The target was an HTH hxlR-type domain-containing protein from Arcobacteraceae.

Target sequence: MIHFEKRKIMVSLNGKVYECPSKIPLDLVDDKWKFLILWNLAFKALRISELSEKISDISQRTLSRKLKALEEVSLVKRVVFAEVPPRVEYSLTIHGERLLEVFEMMSKWGEQYAKEMDAII

Starting minibinder sequence: SSQAETLARLNARFFPLARKARGKELSPEAEDIFEEIQRNFIKYSETGDSKYADRVEELEDKLEKLLN

The predicted pose of the binder on its target:
């Protein structure tokens, strides 16, 4: 009998079902722009103009679209400060912070892997 | 290659520093150092010129002392 569906530890997120939860971070950050946005938000909140300045070669339209996508999956949050004119900043949510910890571990793994693979040197 | 290994090493140091700084009121000096790290990291990723990686390492050393 097919028990795969009966005893799976399946995770449903944003209308998508995952048999392997480790696929979730790969799907949520599926291009270099999303990674670079999260990376540039790593230590403080930034305005979109500051992000645009820090990320070379990204168009304003692409940046806005990626920020919206990251907000929709709760990796970043958009905060509006009541000033004249209003100030809008983006920062990591707790989920975004935890995902950067995953990337930190991936960087450590990549460093060790690269050292052991002779072809990189 | 050697650039990819260097980027991974620099990031492995960057992430803990950024985590330590998040949510805190940073001194202007610490903020400037973080921003300079990010600029030099990106310049290194774009050019492969080791002077940018050397600068990131120097700044990461300085920032570590400052945040402790």

All structures and binding outcomes described here were computed predictions, with no experimental support.

The first candidate combined L26F and Q38V and, modelled in complex with the target, was seemingly a weaker binder than the starting design. Binder Leu26, in a loop, had rested against target Phe43, while Gln38, on binder helix 2, had touched target Trp39 and Phe43. The variant could not be placed reliably on the target. Extra bulk in the loop or a shorter, branched side chain in the helix may have spoiled the fit, but their effects were not separated. The starting design remained the current lead.

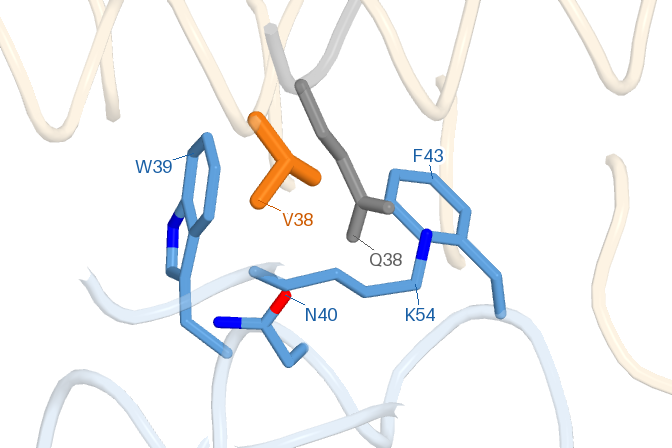
Q38V is shown with target Trp39, Asn40, Phe43 and Lys54, with the old side chain in gray, the new one in orange and target residues in blue. The close-ups each come from a single predicted structure, whose polar contacts are dashed; the text goes by what most predictions agree on, which may be fewer bonds.

The F14N substitution compromised predicted affinity for the target. In the current lead, Phe14 on binder helix 1 lay against target Trp39 and Ala42; with asparagine there, no dependable binding mode emerged. A small polar amide probably could not cover this nonpolar patch as the phenyl ring had.

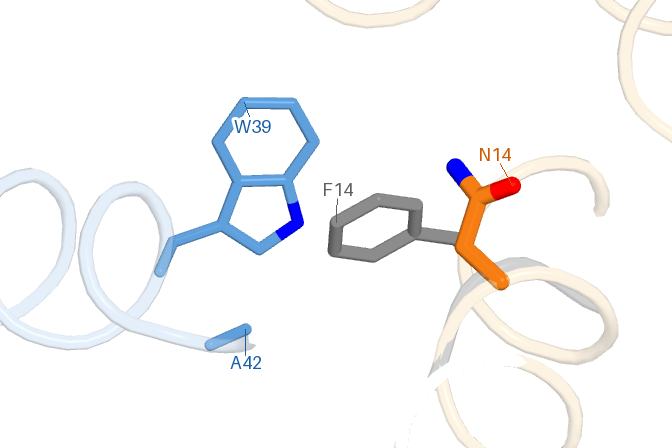
F14N is overlaid on the earlier design's pose, beside target Trp39 and Ala42.

The E46Y candidate's computed affinity was about the same as that of the current lead. Glu46, on binder helix 2, had formed a hydrogen bond with target Ser56, whereas the tyrosine leaned on target Asp57. One modest contact apparently replaced another, and the substitution was not kept.

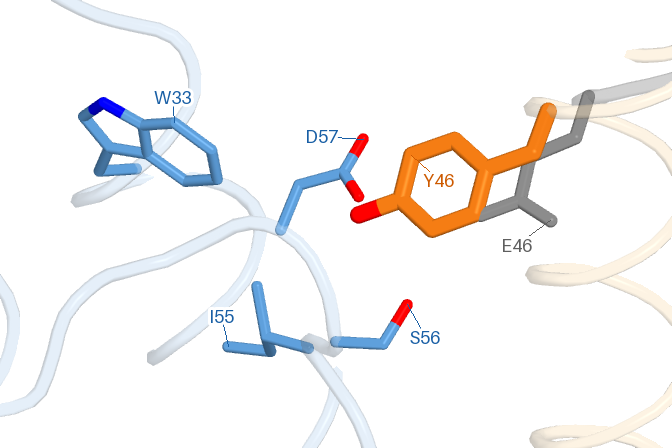
E46Y is shown with target Trp33, Ile55, Ser56 and Asp57.

With R19K applied, binding was expected to persist essentially unchanged. Arg19, on binder helix 1, had formed a salt bridge with target Glu104, and the lysine paired with target Glu101 instead. With two glutamates about a helical turn apart, the target seemed to offer a partner to either long, positively charged side chain. The current lead retained arginine.

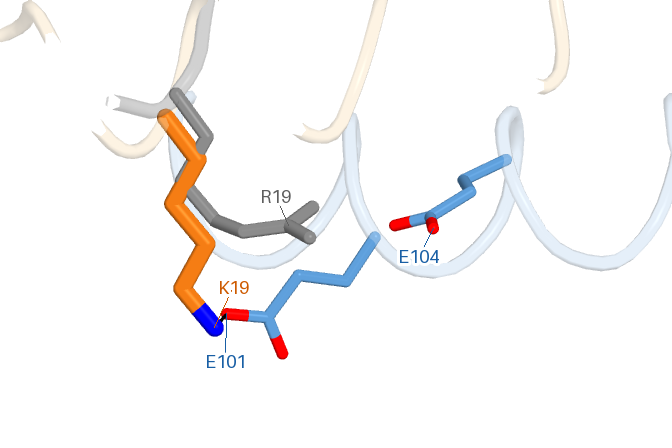
R19K is shown with target Glu101 and Glu104.

R22K was a predicted loss for binding. From the binder loop, Arg22 had donated a hydrogen bond to the backbone of target Ala42 and lain against target Leu92 and Glu97. The lysine variant's position on the target was uncertain. Because the charge was preserved, the loss suggested a need for arginine's reach and its flat guanidinium group, which can pack and donate hydrogen bonds at once.

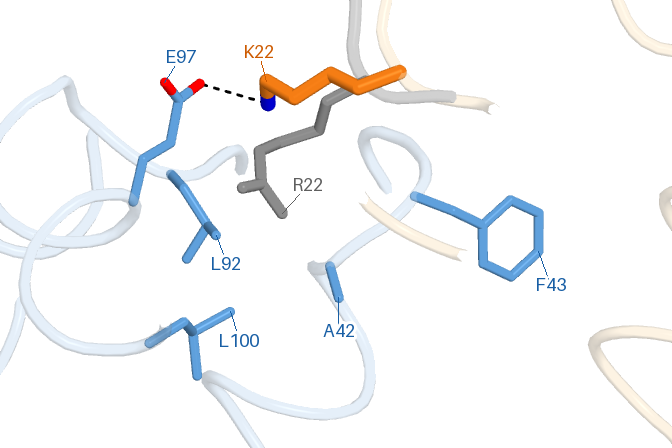
R22K is shown with target Ala42, Phe43, Leu92, Glu97 and Leu100.

Taken on its own, F15K appeared to disfavor binding strongly in the prediction. Phe15, on binder helix 1, had nestled among target Trp39, Leu100, Phe103 and Glu104, and its replacement left no credible complex. Although acidic target residues lay nearby, the immediate surroundings were largely hydrophobic. Removing the ring and forcing a charge into that space was probably too costly.

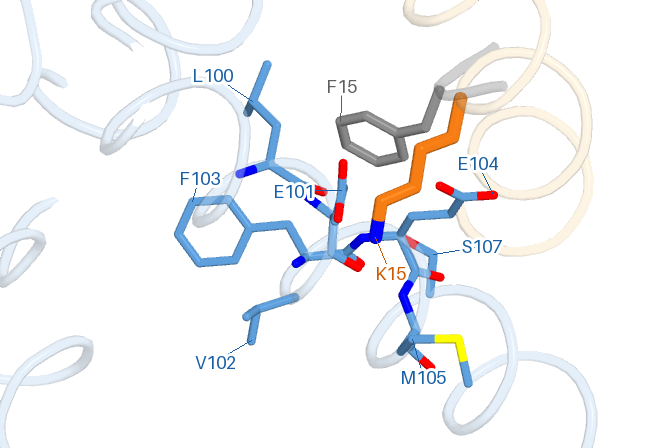
F15K is overlaid on the earlier design's pose, near target Leu100, Phe103, Glu104 and Ser107.

The A18Y candidate, modelled with the target, was seemingly a much weaker binder. The methyl group of Ala18, on binder helix 1, had sat against target Ala42 and Phe43. No reliable arrangement was found for the tyrosine variant, most likely because the helix approached the target too closely here to leave room for an aromatic ring.

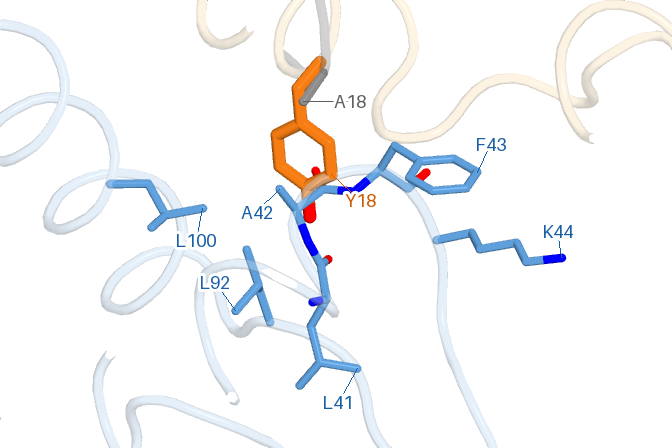
A18Y is overlaid on the earlier design's pose, near target Ala42, Phe43, Leu92 and Leu100.

The E5A substitution boosted predicted affinity for the target. Glu5, near the start of binder helix 1, had contacted target Ala114 and Lys115, while the alanine only grazed Ala114. The contacts alone did not explain the gain. Alanine may have stabilized the helix or removed an unhelpful negative charge near the target's acidic residues. This candidate became the current lead.

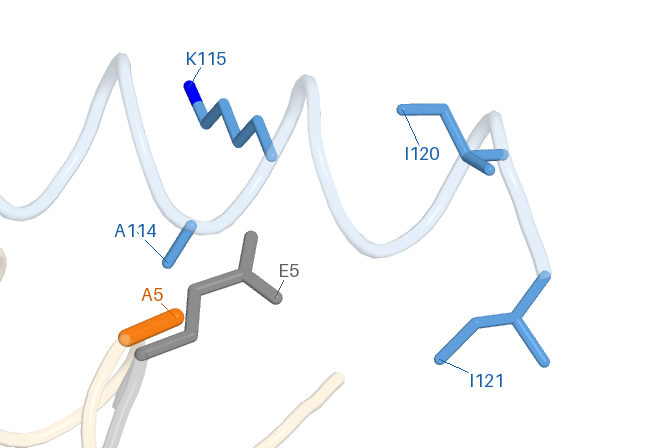
E5A is shown with target Ala114, Lys115, Ile120 and Ile121.

The F41I candidate's modelled affinity was higher than that of the current lead. Both side chains at this position on binder helix 2 packed against target Trp39, and a hydrogen bond between binder Gln38 and target Lys54 disappeared, so no added contact accounted for the improvement. The more compact isoleucine may simply have fitted better beside the indole ring. F41I was carried forward with E5A.

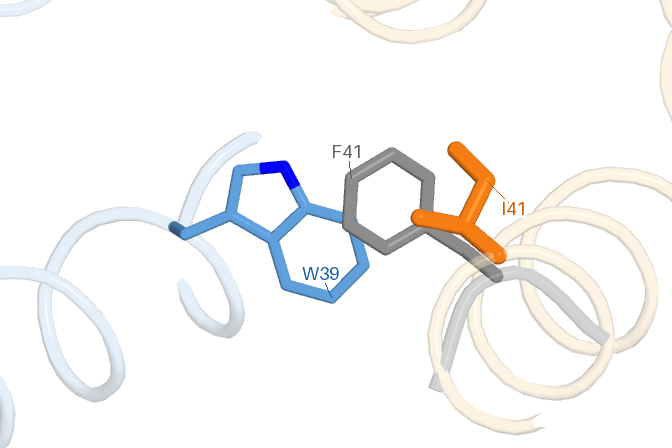
F41I is shown with target Trp39.

When I42L was applied, the predicted hold on the target stayed about the same. Leucine at this position on binder helix 2 met target Trp39, just as isoleucine had. The two isomers offer similar nonpolar surface, and the site seemed indifferent to where the side chain branched. The current lead kept Ile42.

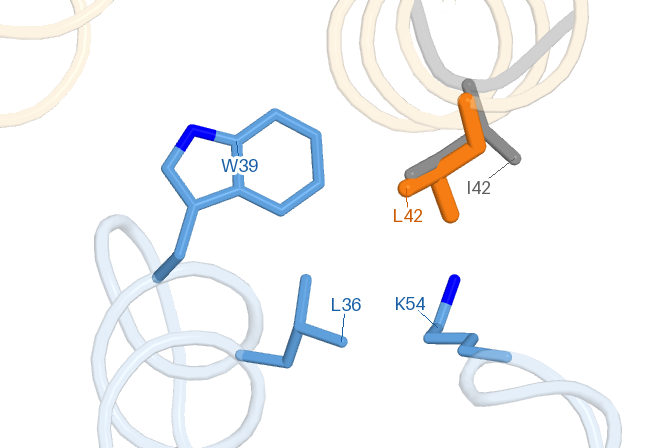
I42L is shown with target Leu36, Trp39 and Lys54.

A8T was a large loss for computed binding. Ala8, on binder helix 1, had touched target Glu111. Threonine also reached target Ser107 and Gly110, and binder Phe15 gained a contact with Ser107, yet the additional contacts did not make a better interface. A plausible reading was that the β-branched, hydroxyl-bearing side chain crowded a tight junction between helices, besides being less suited to a helix than alanine.

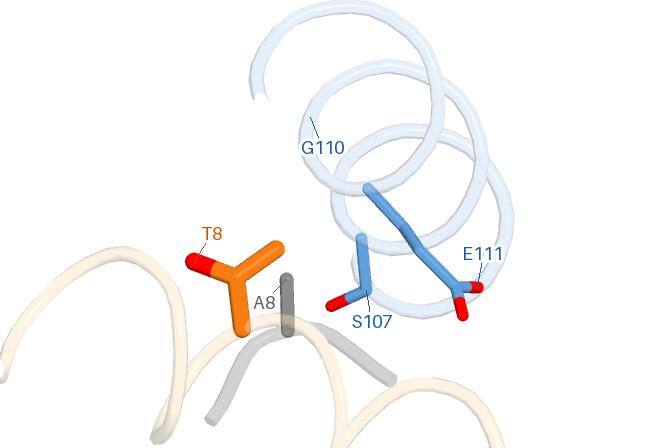
A8T is shown with target Ser107, Gly110 and Glu111.

By itself, Q38Y appeared to disfavor modelled binding sharply. Binder Gln38 had lain against target Trp39 and Phe43. Tyrosine kept both contacts, added target Asn40, and formed hydrogen bonds to the backbone of Trp39 and Asn40. Elsewhere, binder Glu35 switched its salt bridge from target Lys44 to Lys54, and binder Ala8 met target Gly110. These contacts offered no clear cause for so large a decline, although accommodating the ring may have strained the surrounding interface.

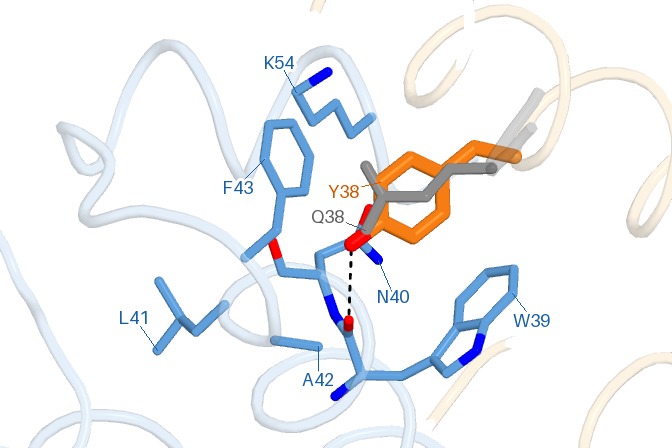
Q38Y is shown with target Trp39, Asn40, Phe43 and Lys54.

The candidate carrying P16K and E31I, modelled in complex with the target, was seemingly a much stronger binder. On binder helix 1, Lys16 contacted target Glu104 as the proline had. On binder helix 2, Ile31 gave up the glutamate's salt bridge to target Lys44 and only brushed that residue and target Phe43. Binder Phe14 gained a contact with Phe43, and binder Arg19 gained packing against target Leu100 and a salt bridge to Glu101, while binder Ala18 and Arg22 lost some packing around target Ala42 and Phe43.

Proline interrupts helical hydrogen bonding, so its removal may have let helix 1 settle more favorably, with lysine complementing the acidic target surface. Neither substitution was tested alone, however, and neither could be given the credit. Both entered the current lead.

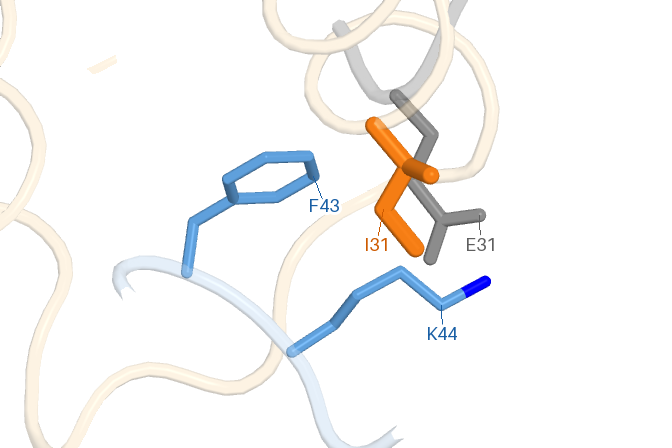
E31I is shown with target Phe43 and Lys44.

The F34W substitution severely compromised predicted affinity. Tryptophan on binder helix 2 still met target Phe43, as phenylalanine had, and binder Ile31 gained a contact with target Lys44. However, binder Arg19 lost its salt bridge to target Glu101, and binder Glu35 lost both its packing against target Phe43 and its salt bridge to Lys54. The larger ring probably displaced the binder enough to disturb these interactions.

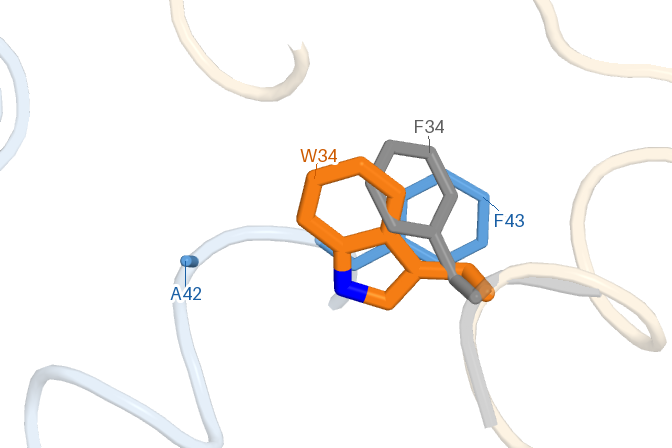
F34W is shown with target Ala42 and Phe43.

The E35D candidate's computed affinity was lower than that of the current lead. Aspartate on binder helix 2 preserved the glutamate's contact with target Phe43 and its salt bridges to target Lys44 and Lys54. Binder Ile31 gained a contact with Lys44, but binder Arg19 and Arg22 both lost touch with target Leu100, and Arg19 no longer paired with target Glu101. Maintaining the local bridges with a shorter side chain may have shifted the binder at the expense of more distant contacts.

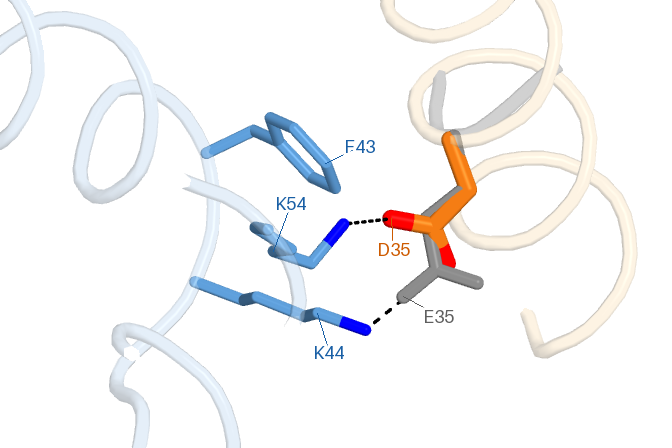
E35D is shown with target Phe43, Lys44 and Lys54.

When F14V and L26V were applied together, binding was expected to weaken greatly. Binder Phe14 had covered target Trp39, Ala42 and Phe43, and binder Leu26 had also touched Phe43. With two smaller valines, the binder found no trustworthy placement. Reduced hydrophobic coverage was a likely cause, in keeping with F14N, although each substitution's share remained unknown.

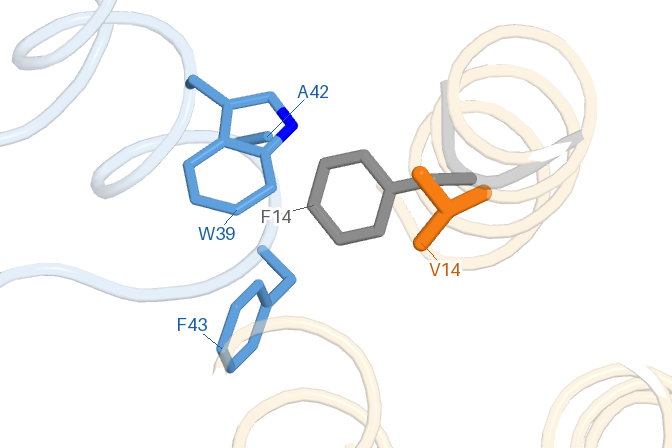
F14V is overlaid on the earlier design's pose, beside target Trp39, Ala42 and Phe43.

R9Y was a loss for predicted binding. Arg9, on binder helix 1, had both packed against target Glu111 and formed a salt bridge with it; tyrosine kept only the packing. Binder Arg19 also lost its contacts with target Leu100 and Glu101, while binder Arg22 paired with Glu101 and moved its hydrogen bond from the backbone of target Ala42 to that of Glu97. The result suggested that a positive charge opposite Glu111 mattered, though the rearrangement may have contributed.

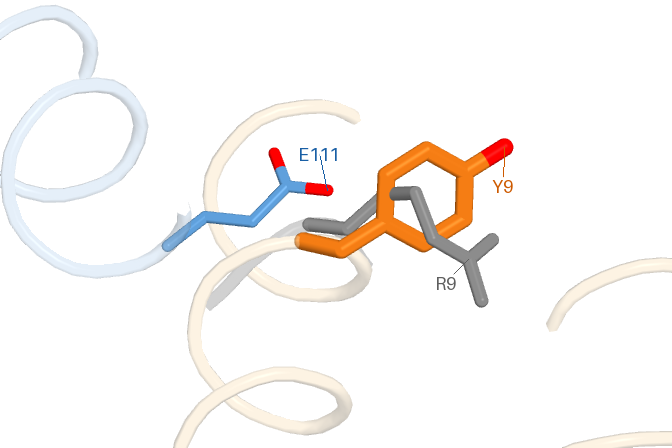
R9Y is shown with target Glu111.

Taken together, I41F and I42D appeared to disfavor modelled binding heavily. Both binder isoleucines had rested on target Trp39, and the double variant had no well-defined bound position. Phenylalanine at binder position 41 had earlier been less favorable but compatible with a complex. A carboxylate beside the indole ring was therefore a plausible further penalty, although I42D was not examined alone.

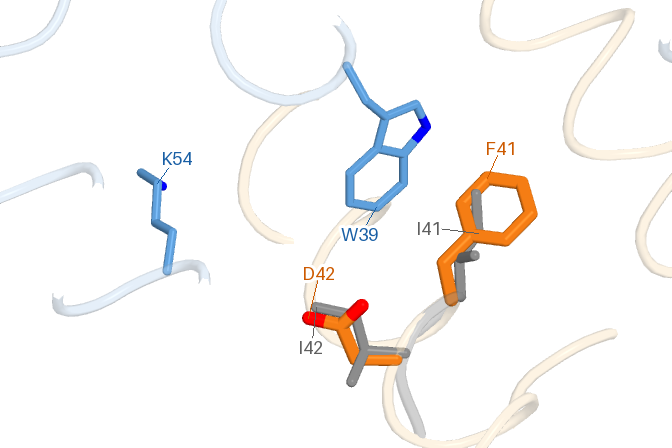
I41F and I42D are overlaid on the earlier design's pose, beside target Trp39 and Lys54.

The I42V candidate, modelled with the target, was seemingly no different as a binder. Valine kept the isoleucine's contact with target Trp39 despite having one fewer carbon. Together with I42L, this suggested that binder position 42 accepted aliphatic side chains of several shapes. The substitution was not adopted.

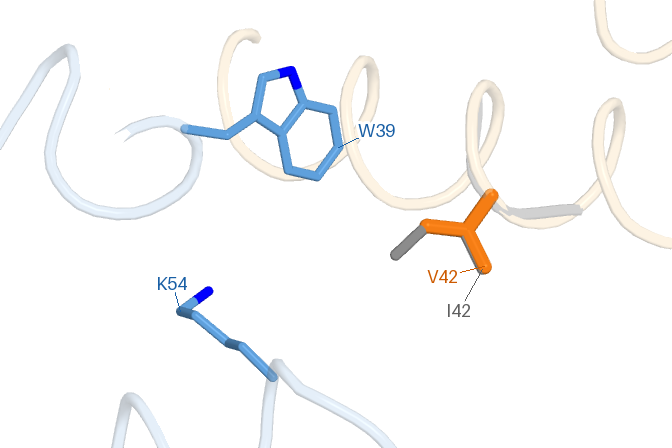
I42V is shown with target Trp39 and Lys54.

The best design overall carried E5A, P16K, E31I and F41I. Its interface was modelled with confidence, and it was predicted to bind far better than the starting design.

Final minibinder sequence: SSQAATLARLNARFFKLARKARGKELSPEAIDIFEEIQRNIIKYSETGDSKYADRVEELEDKLEKLLN

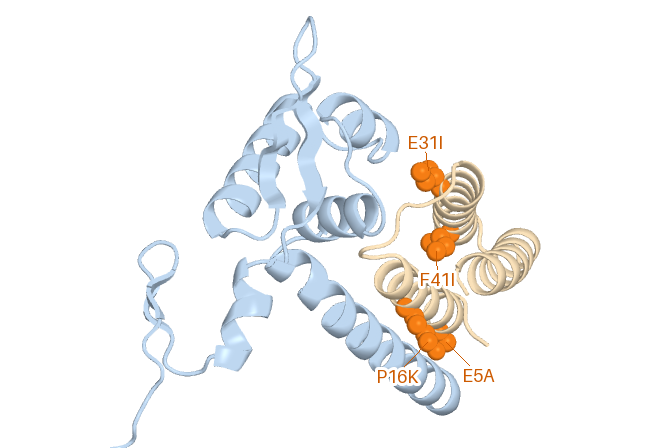
The whole final complex is shown with the target in pale blue, the binder in pale orange and the side chains that differ from the start as orange spheres.

Overall, the predictions favored a binder that enclosed target Trp39 and Phe43 with closely fitted, mostly nonpolar side chains. Binder Phe14, Phe15, Leu26 and Phe34 supplied much of this cover, alongside Gln38. Isoleucine was preferred to phenylalanine at binder position 41, and isoleucine, leucine or valine served at 42. Around this core, the predictions favored complementary charges on the binder: Arg9 opposite target Glu111, arginine or lysine at 19 opposite target Glu101 and Glu104, Arg22 reaching target Glu97 and the Ala42 backbone, and the full length of Glu35 between target Lys44 and Lys54. Alanine suited binder positions 5, 8 and 18, and binder Lys16 and Ile31 were favored as a pair.

The binder changes to avoid, by the same predictions, were polar or charged replacements for the rings at 14 and 15, added bulk at 8, 18, 34 and 38, and loss of the positive charge at 9. Even substitutions that preserved charge were disfavored when they shortened the side chain at 22 or 35.